Scientist: The binder covers a patch of a Paenibacillus HIT family protein made of a short helix near the N-terminus, several loops and the strands beside them. The starting design is a 90-residue minibinder.

Target: MMPSNDCFVCRKHNGELQVNGGCIYEDEFVYVGHIGSNEPLIYWGYLIVDLKRHAAGYGDMNDDEARAIGSILNKLGRVLKNSENAEHVYSFVQGDAFPHFHIHLIPRYPDTPKEFWHPTNIRNYKEVHGTVNQVDEVCSRLRGDLQREIE

Starting binder: HLNISRAEAVRQLADFISRLVDLKKKGKDGEDEYKKVAKEMRKFAKEALEQFKDSKDPDDKEFAKAAKNIIKNAEKSDPSAFFNILMMFF

Modelled complex:
Amino acid sequence: MMPSNDCFVCRKHNGELQVNGGCIYEDEFVYVGHIGSNEPLIYWGYLIVDLKRHAAGYGDMNDDEARAIGSILNKLGRVLKNSENAEHVYSFVQGDAFPHFHIHLIPRYPDTPKEFWHPTNIRNYKEVHGTVNQVDEVCSRLRGDLQREIE
Amino acid sequence: HLNISRAEAVRQLADFISRLVDLKKKGKDGEDEYKKVAKEMRKFAKEALEQFKDSKDPDDKEFAKAAKNIIKNAEKSDPSAFFNILMMFF
Repeated sequence: MMPSNDCFVCRKHNGELQVNGGCIYEDEFVYVGHIGSNEPLIYWGYLIVDLKRHAAGYGDMNDDEARAIGSILNKLGRVLKNSENAEHVYSFVQGDAFPHFHIHLIPRYPDTPKEFWHPTNIRNYKEVHGTVNQVDEVCSRLRGDLQREIE
Repeated sequence: HLNISRAEAVRQLADFISRLVDLKKKGKDGEDEYKKVAKEMRKFAKEALEQFKDSKDPDDKEFAKAAKNIIKNAEKSDPSAFFNILMMFF
């Protein structure tokens, strides 16, 4: 038994913590939101894809959960490329601080200098950072576009 | 002076934030303890900032900026702001 109130990801899903840009997508298995920021400006379209159940990582999902994660990742990749003009989409799993499975999903936009072409370095390219209001606008577009992909 | 990993510093800040979330739910009954815990969090964040601010590791530098933001805002009323600040380090 894992107490969900000791986990920030679980608290986010329960509505106890608010995320910049709000929920982009949620179903029985998956929650998608935008990355928060330690700065006034935030990398546009940097998404966090969570498993809703408190499970630590790869190998801990059931088959329905694994299918849901794979499906939403592919749809998000399409939406980021087609609607937000992403050239490429990086992904990685970290989770060193908290054992709750989540995936960082980060778009690379055109004209990004090659020195930033790495999953963990891409976020240092400051030219594609925007305000909280701009993040709200991106999240609103992503919600609509993703709904069309699901339908 | 602290001497801990960045992941451990993130875990300890998260523990403070979890306690603040719980106290916020109590409304007026939790206000005094909230302020006390927020001050403890700010003190820890100052120690974390001192450990990481001069590191050459880019992730440590980013964490130091997050610690500075937490210090600035520690006694303000919204634990969700601190969660958003820390998300990159999860």

Colleague: Its first and fourth helices and its tail do most of the touching, around the target's Phe8, Leu17 and Ala97. All the structures and outcomes here are computed, and none has been confirmed by experiment.

Scientist: What do the binder mutations E62I and N69R do?

Colleague: The variant ranks about level with the start, which remains the parent. Ile62 removes a negative charge near the target's Glu39, and Arg69 trades a hydrogen bond to the Asn38 backbone for bonds to the Ser37 and Glu39 backbones. The binder's fourth helix loses contact with Gly36 and Asn38, perhaps cancelling any gain.

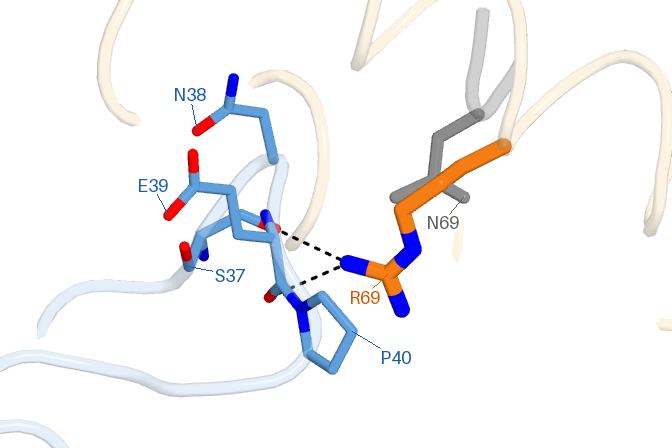
N69R beside the target's Ser37, Asn38 and Glu39, with the old side chain gray, the new one orange and target residues blue. In every panel, a dashed line is a polar contact in that particular model; the discussion ignores those that don't recur across predictions.

Scientist: And S18N with F90L?

Colleague: That pair ranks better and becomes the parent. The binder's Ser18 only grazed the target, whereas the longer Asn18 hydrogen-bonds to the target's Arg11 and Asp6 backbone. Leu90 keeps the old phenylalanine's contacts with Phe8, Phe98 and the Gly95 backbone. The new bonds are a plausible cause, though the mutations come together.

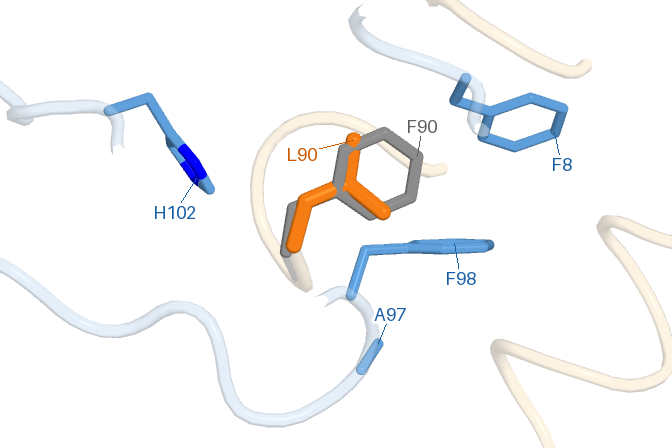
F90L with the target's Phe8, Ala97, Phe98 and His102.

Scientist: What about D59N and F83R?

Colleague: The calculation strongly disfavors them. Asn59 gains a hydrogen bond to the target's Arg123, but Arg83 puts a charge where phenylalanine nestled among Phe8, Lys12, Leu17 and Val19. It also lies near the target's Arg11, so repulsion and poorer nonpolar packing probably both hurt.

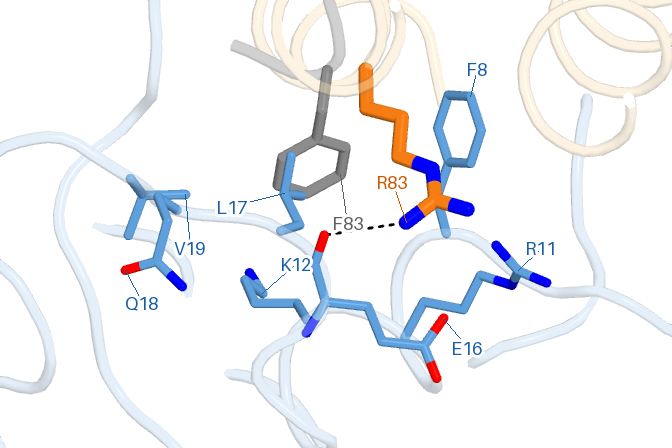
F83R among the target's Phe8, Arg11, Lys12, Leu17 and Val19.

Scientist: How do V21A and P79Y fare?

Colleague: They rank worse. The binder's Val21 rested against the target's Leu17, and alanine is too short to reach it. Tyr79 touches Leu17 instead, but neighboring Ser80 loses its hold on the target's Gln18, so the exchange seems a poor one.

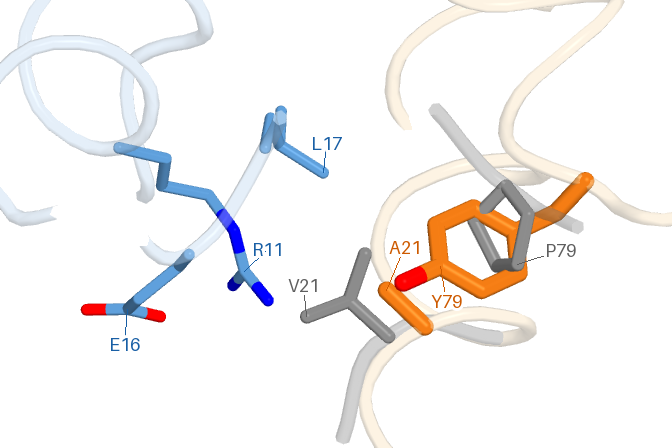
V21A and P79Y near the target's Arg11, Glu16 and Leu17.

Scientist: Suppose we make V10D and R11K.

Colleague: That variant is disfavored. The binder's Val10 lay against the target's Ala97, while its Arg11 hydrogen-bonded to the Asp96 and Ala97 backbones. Aspartate hardly reaches Ala97, and lysine makes no lasting contact. This loop appears to suit a nonpolar neighbor and arginine's broad hydrogen-bonding group.

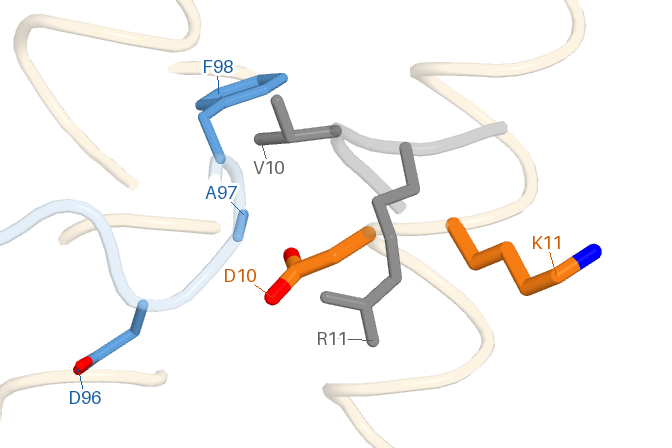
R11K and V10D beside the target's Asp96, Ala97 and Phe98.

Scientist: What happens with E62D and M87Q?

Colleague: The calculation favors them, and both are carried forward. Glu62 sat near the target's like-charged Glu39, whereas Asp62 forms a salt bridge with Arg123. Gln87 gives up methionine's contact with Val19, stays against Ile35 and adds a hydrogen bond to Lys12. Either new polar pairing could account for the gain.

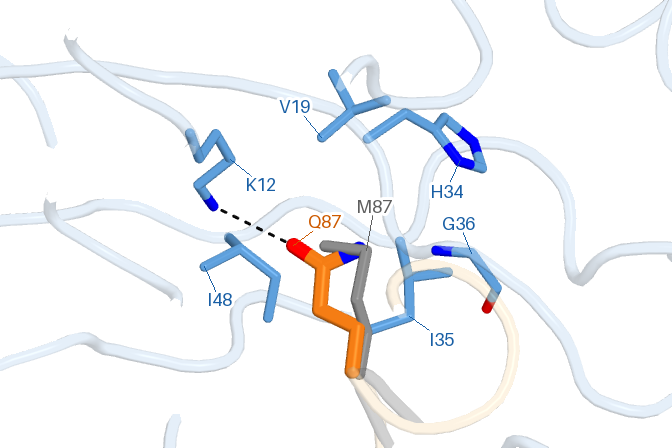
M87Q with the target's Lys12, Val19 and Ile35.

Scientist: How about I17L and Q87N?

Colleague: These rank below the parent. Leu17 in the binder meets the target's Phe8 just as isoleucine did. Asn87, a carbon shorter than glutamine, loses the Lys12 bond and only brushes Ile35, suggesting that reach matters. The binder's Arg11 also loses its bonds to the Asp96 and Ala97 backbones.

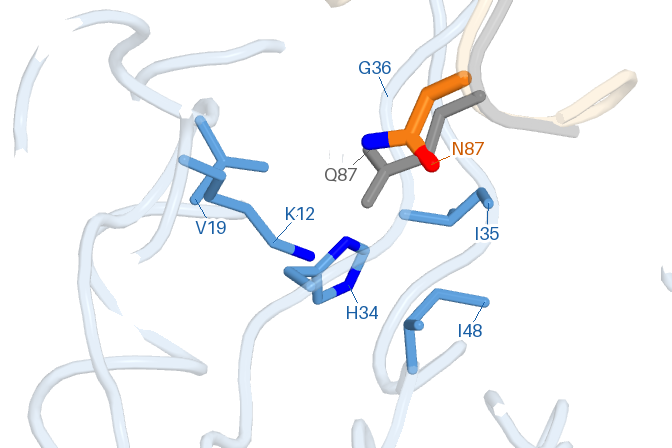
Q87N near the target's Lys12, Ile35 and Gly36.

Scientist: And Q12R together with N84Q?

Colleague: The ranking is essentially unchanged, so the parent stays. Binder position 12 has no persistent target contact either way. Asn84 bonded to the backbones of Gln18, Asn20 and Ser37; Gln84 keeps the Asn20 bond and adds that residue's side chain, so another amide seems able to serve. Gln87 also swaps its Lys12 bond for one to Gly36.

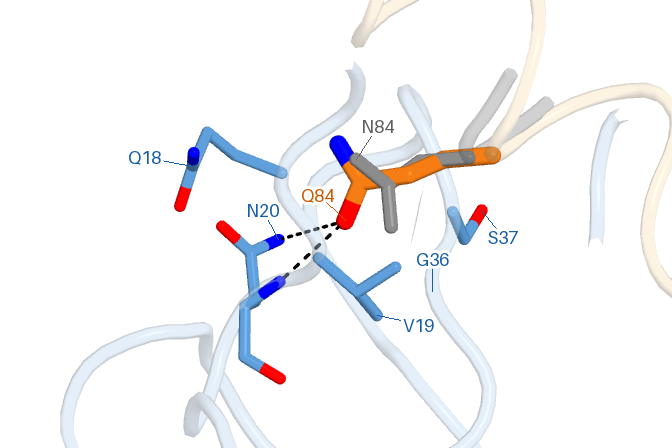
N84Q among the target's Gln18, Val19, Asn20, Gly36 and Ser37.

Scientist: What of D29K and I85K?

Colleague: They are disfavored. Binder position 29 stays off the interface, and Lys85 touches the target's Asn38 as isoleucine did. The contacts don't explain the drop.

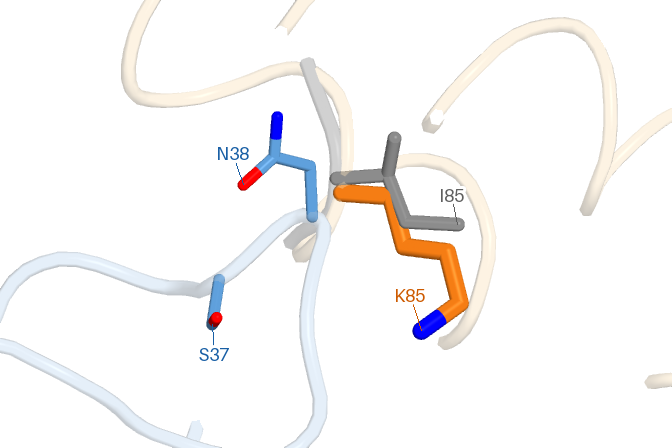
I85K next to the target's Ser37 and Asn38.

Scientist: What comes of K65L and N69K?

Colleague: A worse ranking. Leu65 loses lysine's faint contact with the target's Asn38 and Glu39. Lys69 forms a salt bridge with Glu39 but gives up asparagine's bond to the Asn38 backbone. Arg69 still bonded to this loop's backbone in the earlier, level variant, so such bonds may matter more than pairing charges.

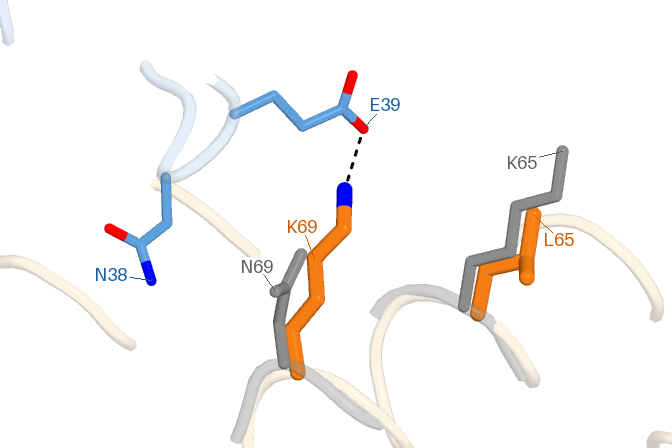
N69K and K65L by the target's Asn38 and Glu39.

Scientist: How does L23A with A67L do?

Colleague: It is favored and becomes the new parent. Neither position has steady contact with the target, before or after. Elsewhere, the binder's Ile17 gains the target's Leu17 and its Val21 gains the target's Arg11, while Asn18 leaves Phe8. Repacking within the binder may shift its first helix, but that is an inference.

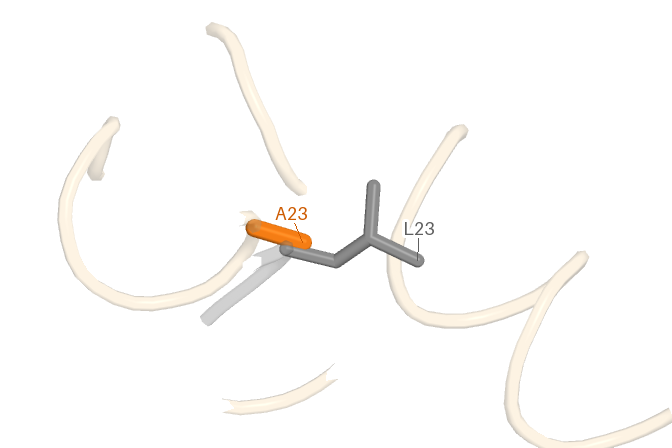
L23A, with no target residue near enough to be drawn.

Scientist: And N18Q with F89T?

Colleague: That ranks far worse. The binder's Asn18 bonded to the target's Asp6 and Arg11, while Phe89 only skimmed Ala97. The prediction cannot place this variant reliably, so there are no new contacts to compare, and either mutation could be responsible.

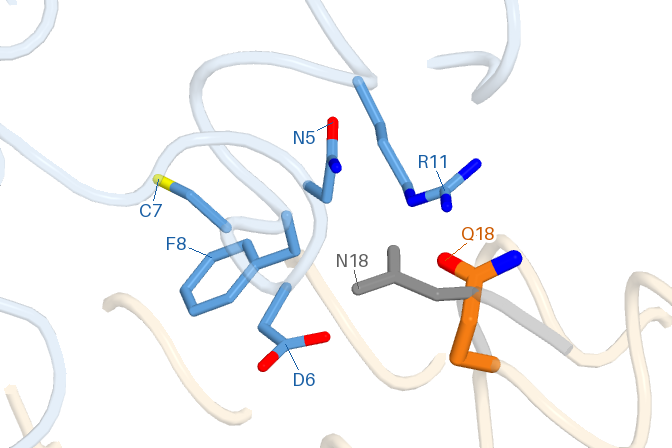
N18Q near the target's Asp6, Phe8 and Arg11.

Scientist: What do N84D and Q87I give?

Colleague: The calculation disfavors them heavily. Asp84 loses the bonds to the target's Gln18 and Asn20 backbones, plausibly because aspartate lacks the hydrogen-donating amide that asparagine and glutamine share. Ile87 still touches Ile35 and adds Gly36, but its side chain cannot hydrogen-bond.

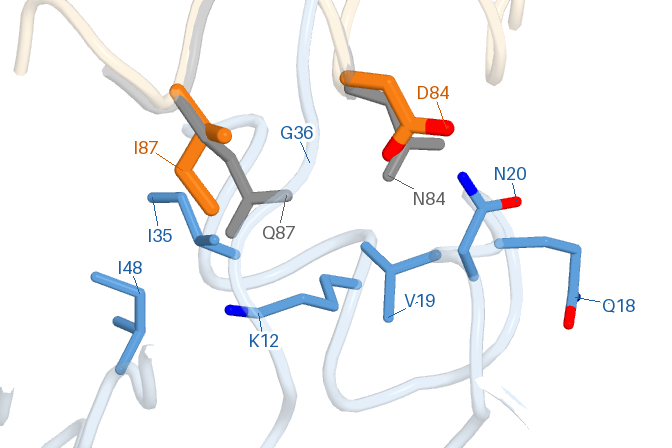
N84D and Q87I with the target's Gln18, Asn20, Ile35 and Gly36.

Scientist: Take V10A and M88Y.

Colleague: The pair falls far down the ranking. Tyr88 keeps methionine's contacts with the target's Ile35, Tyr46 and Arg123 and adds Ser37. Ala10 loses Ala97, and the binder's Ala7 and Ala14 also part from that loop. As with V10D, the first helix may be missing valine's support, though tyrosine's bulk could contribute.

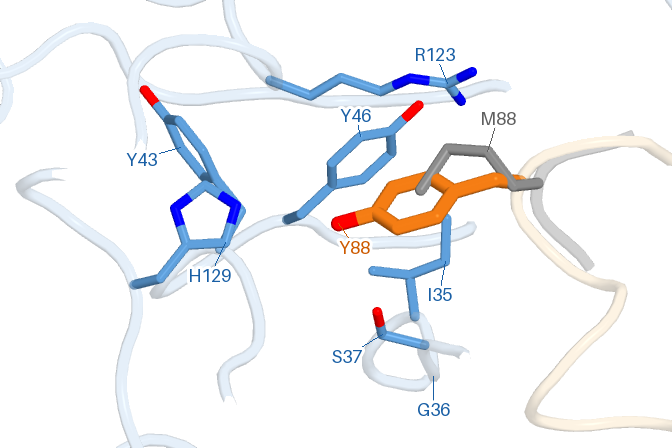
M88Y among the target's Ile35, Ser37, Tyr46 and Arg123.

Scientist: What if N18S and L90F restore those starting residues?

Colleague: The variant ranks much worse. Ser18 still bonds to the target's Arg11 but no longer to Asp6, and the binder's Ile17 and Val21 lose their recently gained contacts. Phe90 adds Phe98 and a backbone bond to Asp96 without rescuing it. This supports the Asn18 and Leu90 pair but doesn't separate them.

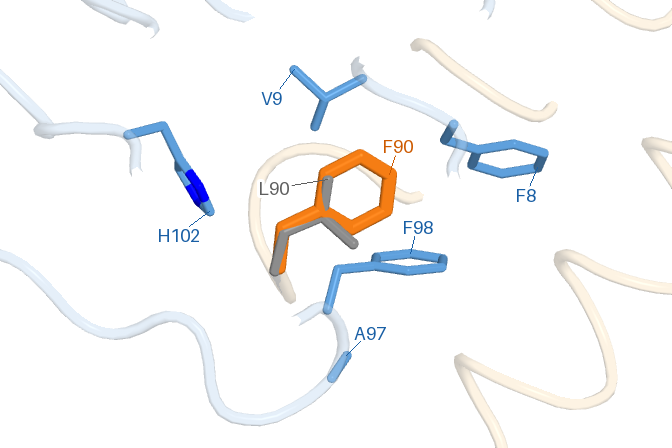
L90F with the target's Phe8, Ala97, Phe98 and His102.

Scientist: And P79E with L90M?

Colleague: Those are disfavored. Glu79 leans on the target's Leu17, which proline scarcely reached. Met90 lies against Phe98 and His102, abandoning leucine's contact with Phe8 and backbone bond to Gly95. That may loosen the tail, although both variants that replace Pro79 rank worse, so it could matter too.

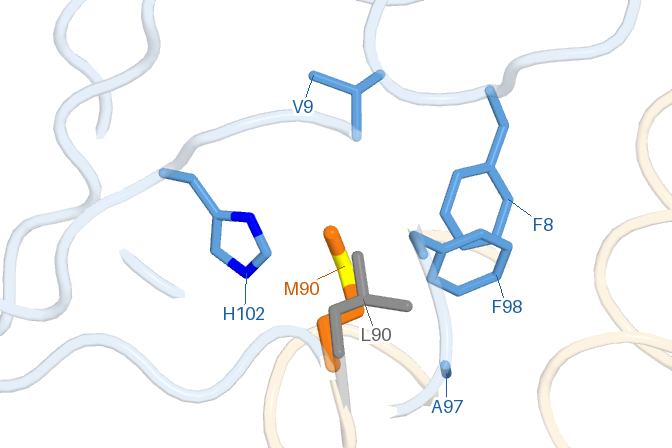
L90M near the target's Phe8, Phe98 and His102.

Scientist: Where do F83I and L90Q land?

Colleague: Below the parent. Gln90 trades the Gly95 backbone bond for hydrogen bonds to the target's Ala97, Phe98, His102 and His104. However, the smaller Ile83 loses Val19, and adjacent Asn84 loses its Gln18 and Asn20 bonds. Those losses may outweigh the gains at the tail.

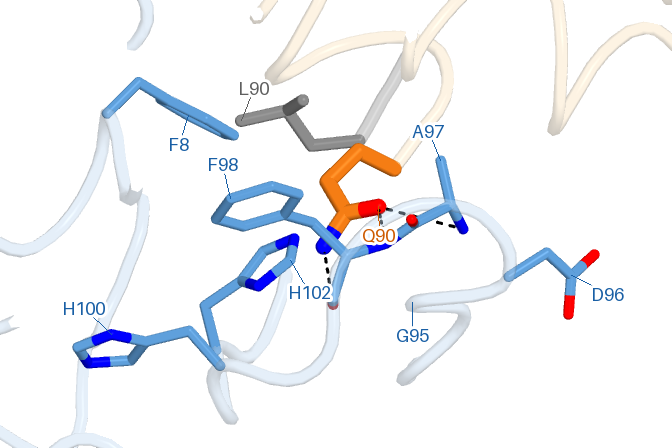
L90Q with the target's Gly95, Ala97, Phe98 and His102.

Scientist: What about S80N and F83L?

Colleague: They are strongly disfavored. Asn80 keeps serine's bond to the target's Gln18 backbone and adds contact with Leu17. Leu83 retains Phe8, Leu17 and Val19 but loses Lys12. The contact changes are small for such a drop, though phenylalanine's ring may fill this site more completely.

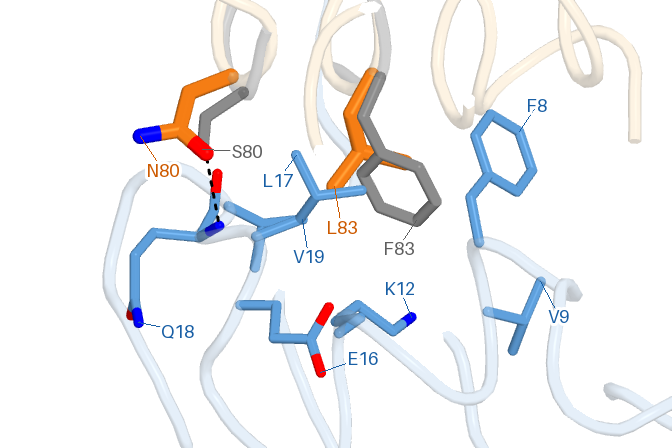
F83L and S80N among the target's Phe8, Lys12, Leu17, Gln18 and Val19.

Scientist: Which design is best overall?

Colleague: The one carrying S18N, L23A, E62D, A67L, M87Q and F90L, which ranks far better than the start and has a confidently predicted interface.

Final binder: HLNISRAEAVRQLADFINRLVDAKKKGKDGEDEYKKVAKEMRKFAKEALEQFKDSKDPDDKDFAKALKNIIKNAEKSDPSAFFNILQMFL

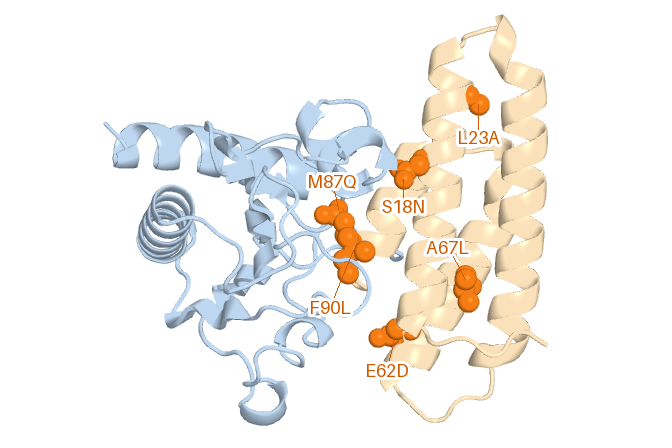
The final complex, with the target pale blue, the binder pale orange and the side chains that differ from the start as orange spheres.

Scientist: So what does this target want from a binder?

Colleague: The predictions favor nonpolar cover around the target's Phe8 and Leu17, supplied by the binder's Ile17, Val21, aromatic Phe83 and Leu90, along with Val10 against Ala97 and Met88 against Ile35 and Tyr46. Around these, they favor hydrogen-bond donors facing the target's backbone: Arg11 to Ala97, Asn18 to Asp6, Asn69 to Asn38, Ser80 to Gln18, and an amide at 84 to Asn20. Glutamine suits position 87 beside Ile35 and aspartate suits 62, although their respective pairings with Lys12 and Arg123 don't persist in the final model. Positions off the interface, such as 23 and 67, can also count.

Since the mutations come in pairs, each preference is an inference. The calculation argues against shrinking the binder's Val10 or Val21, putting a charge or smaller side chain at 83, placing an acid at 84, and giving up backbone hydrogen bonds for a salt bridge with the target's Glu39.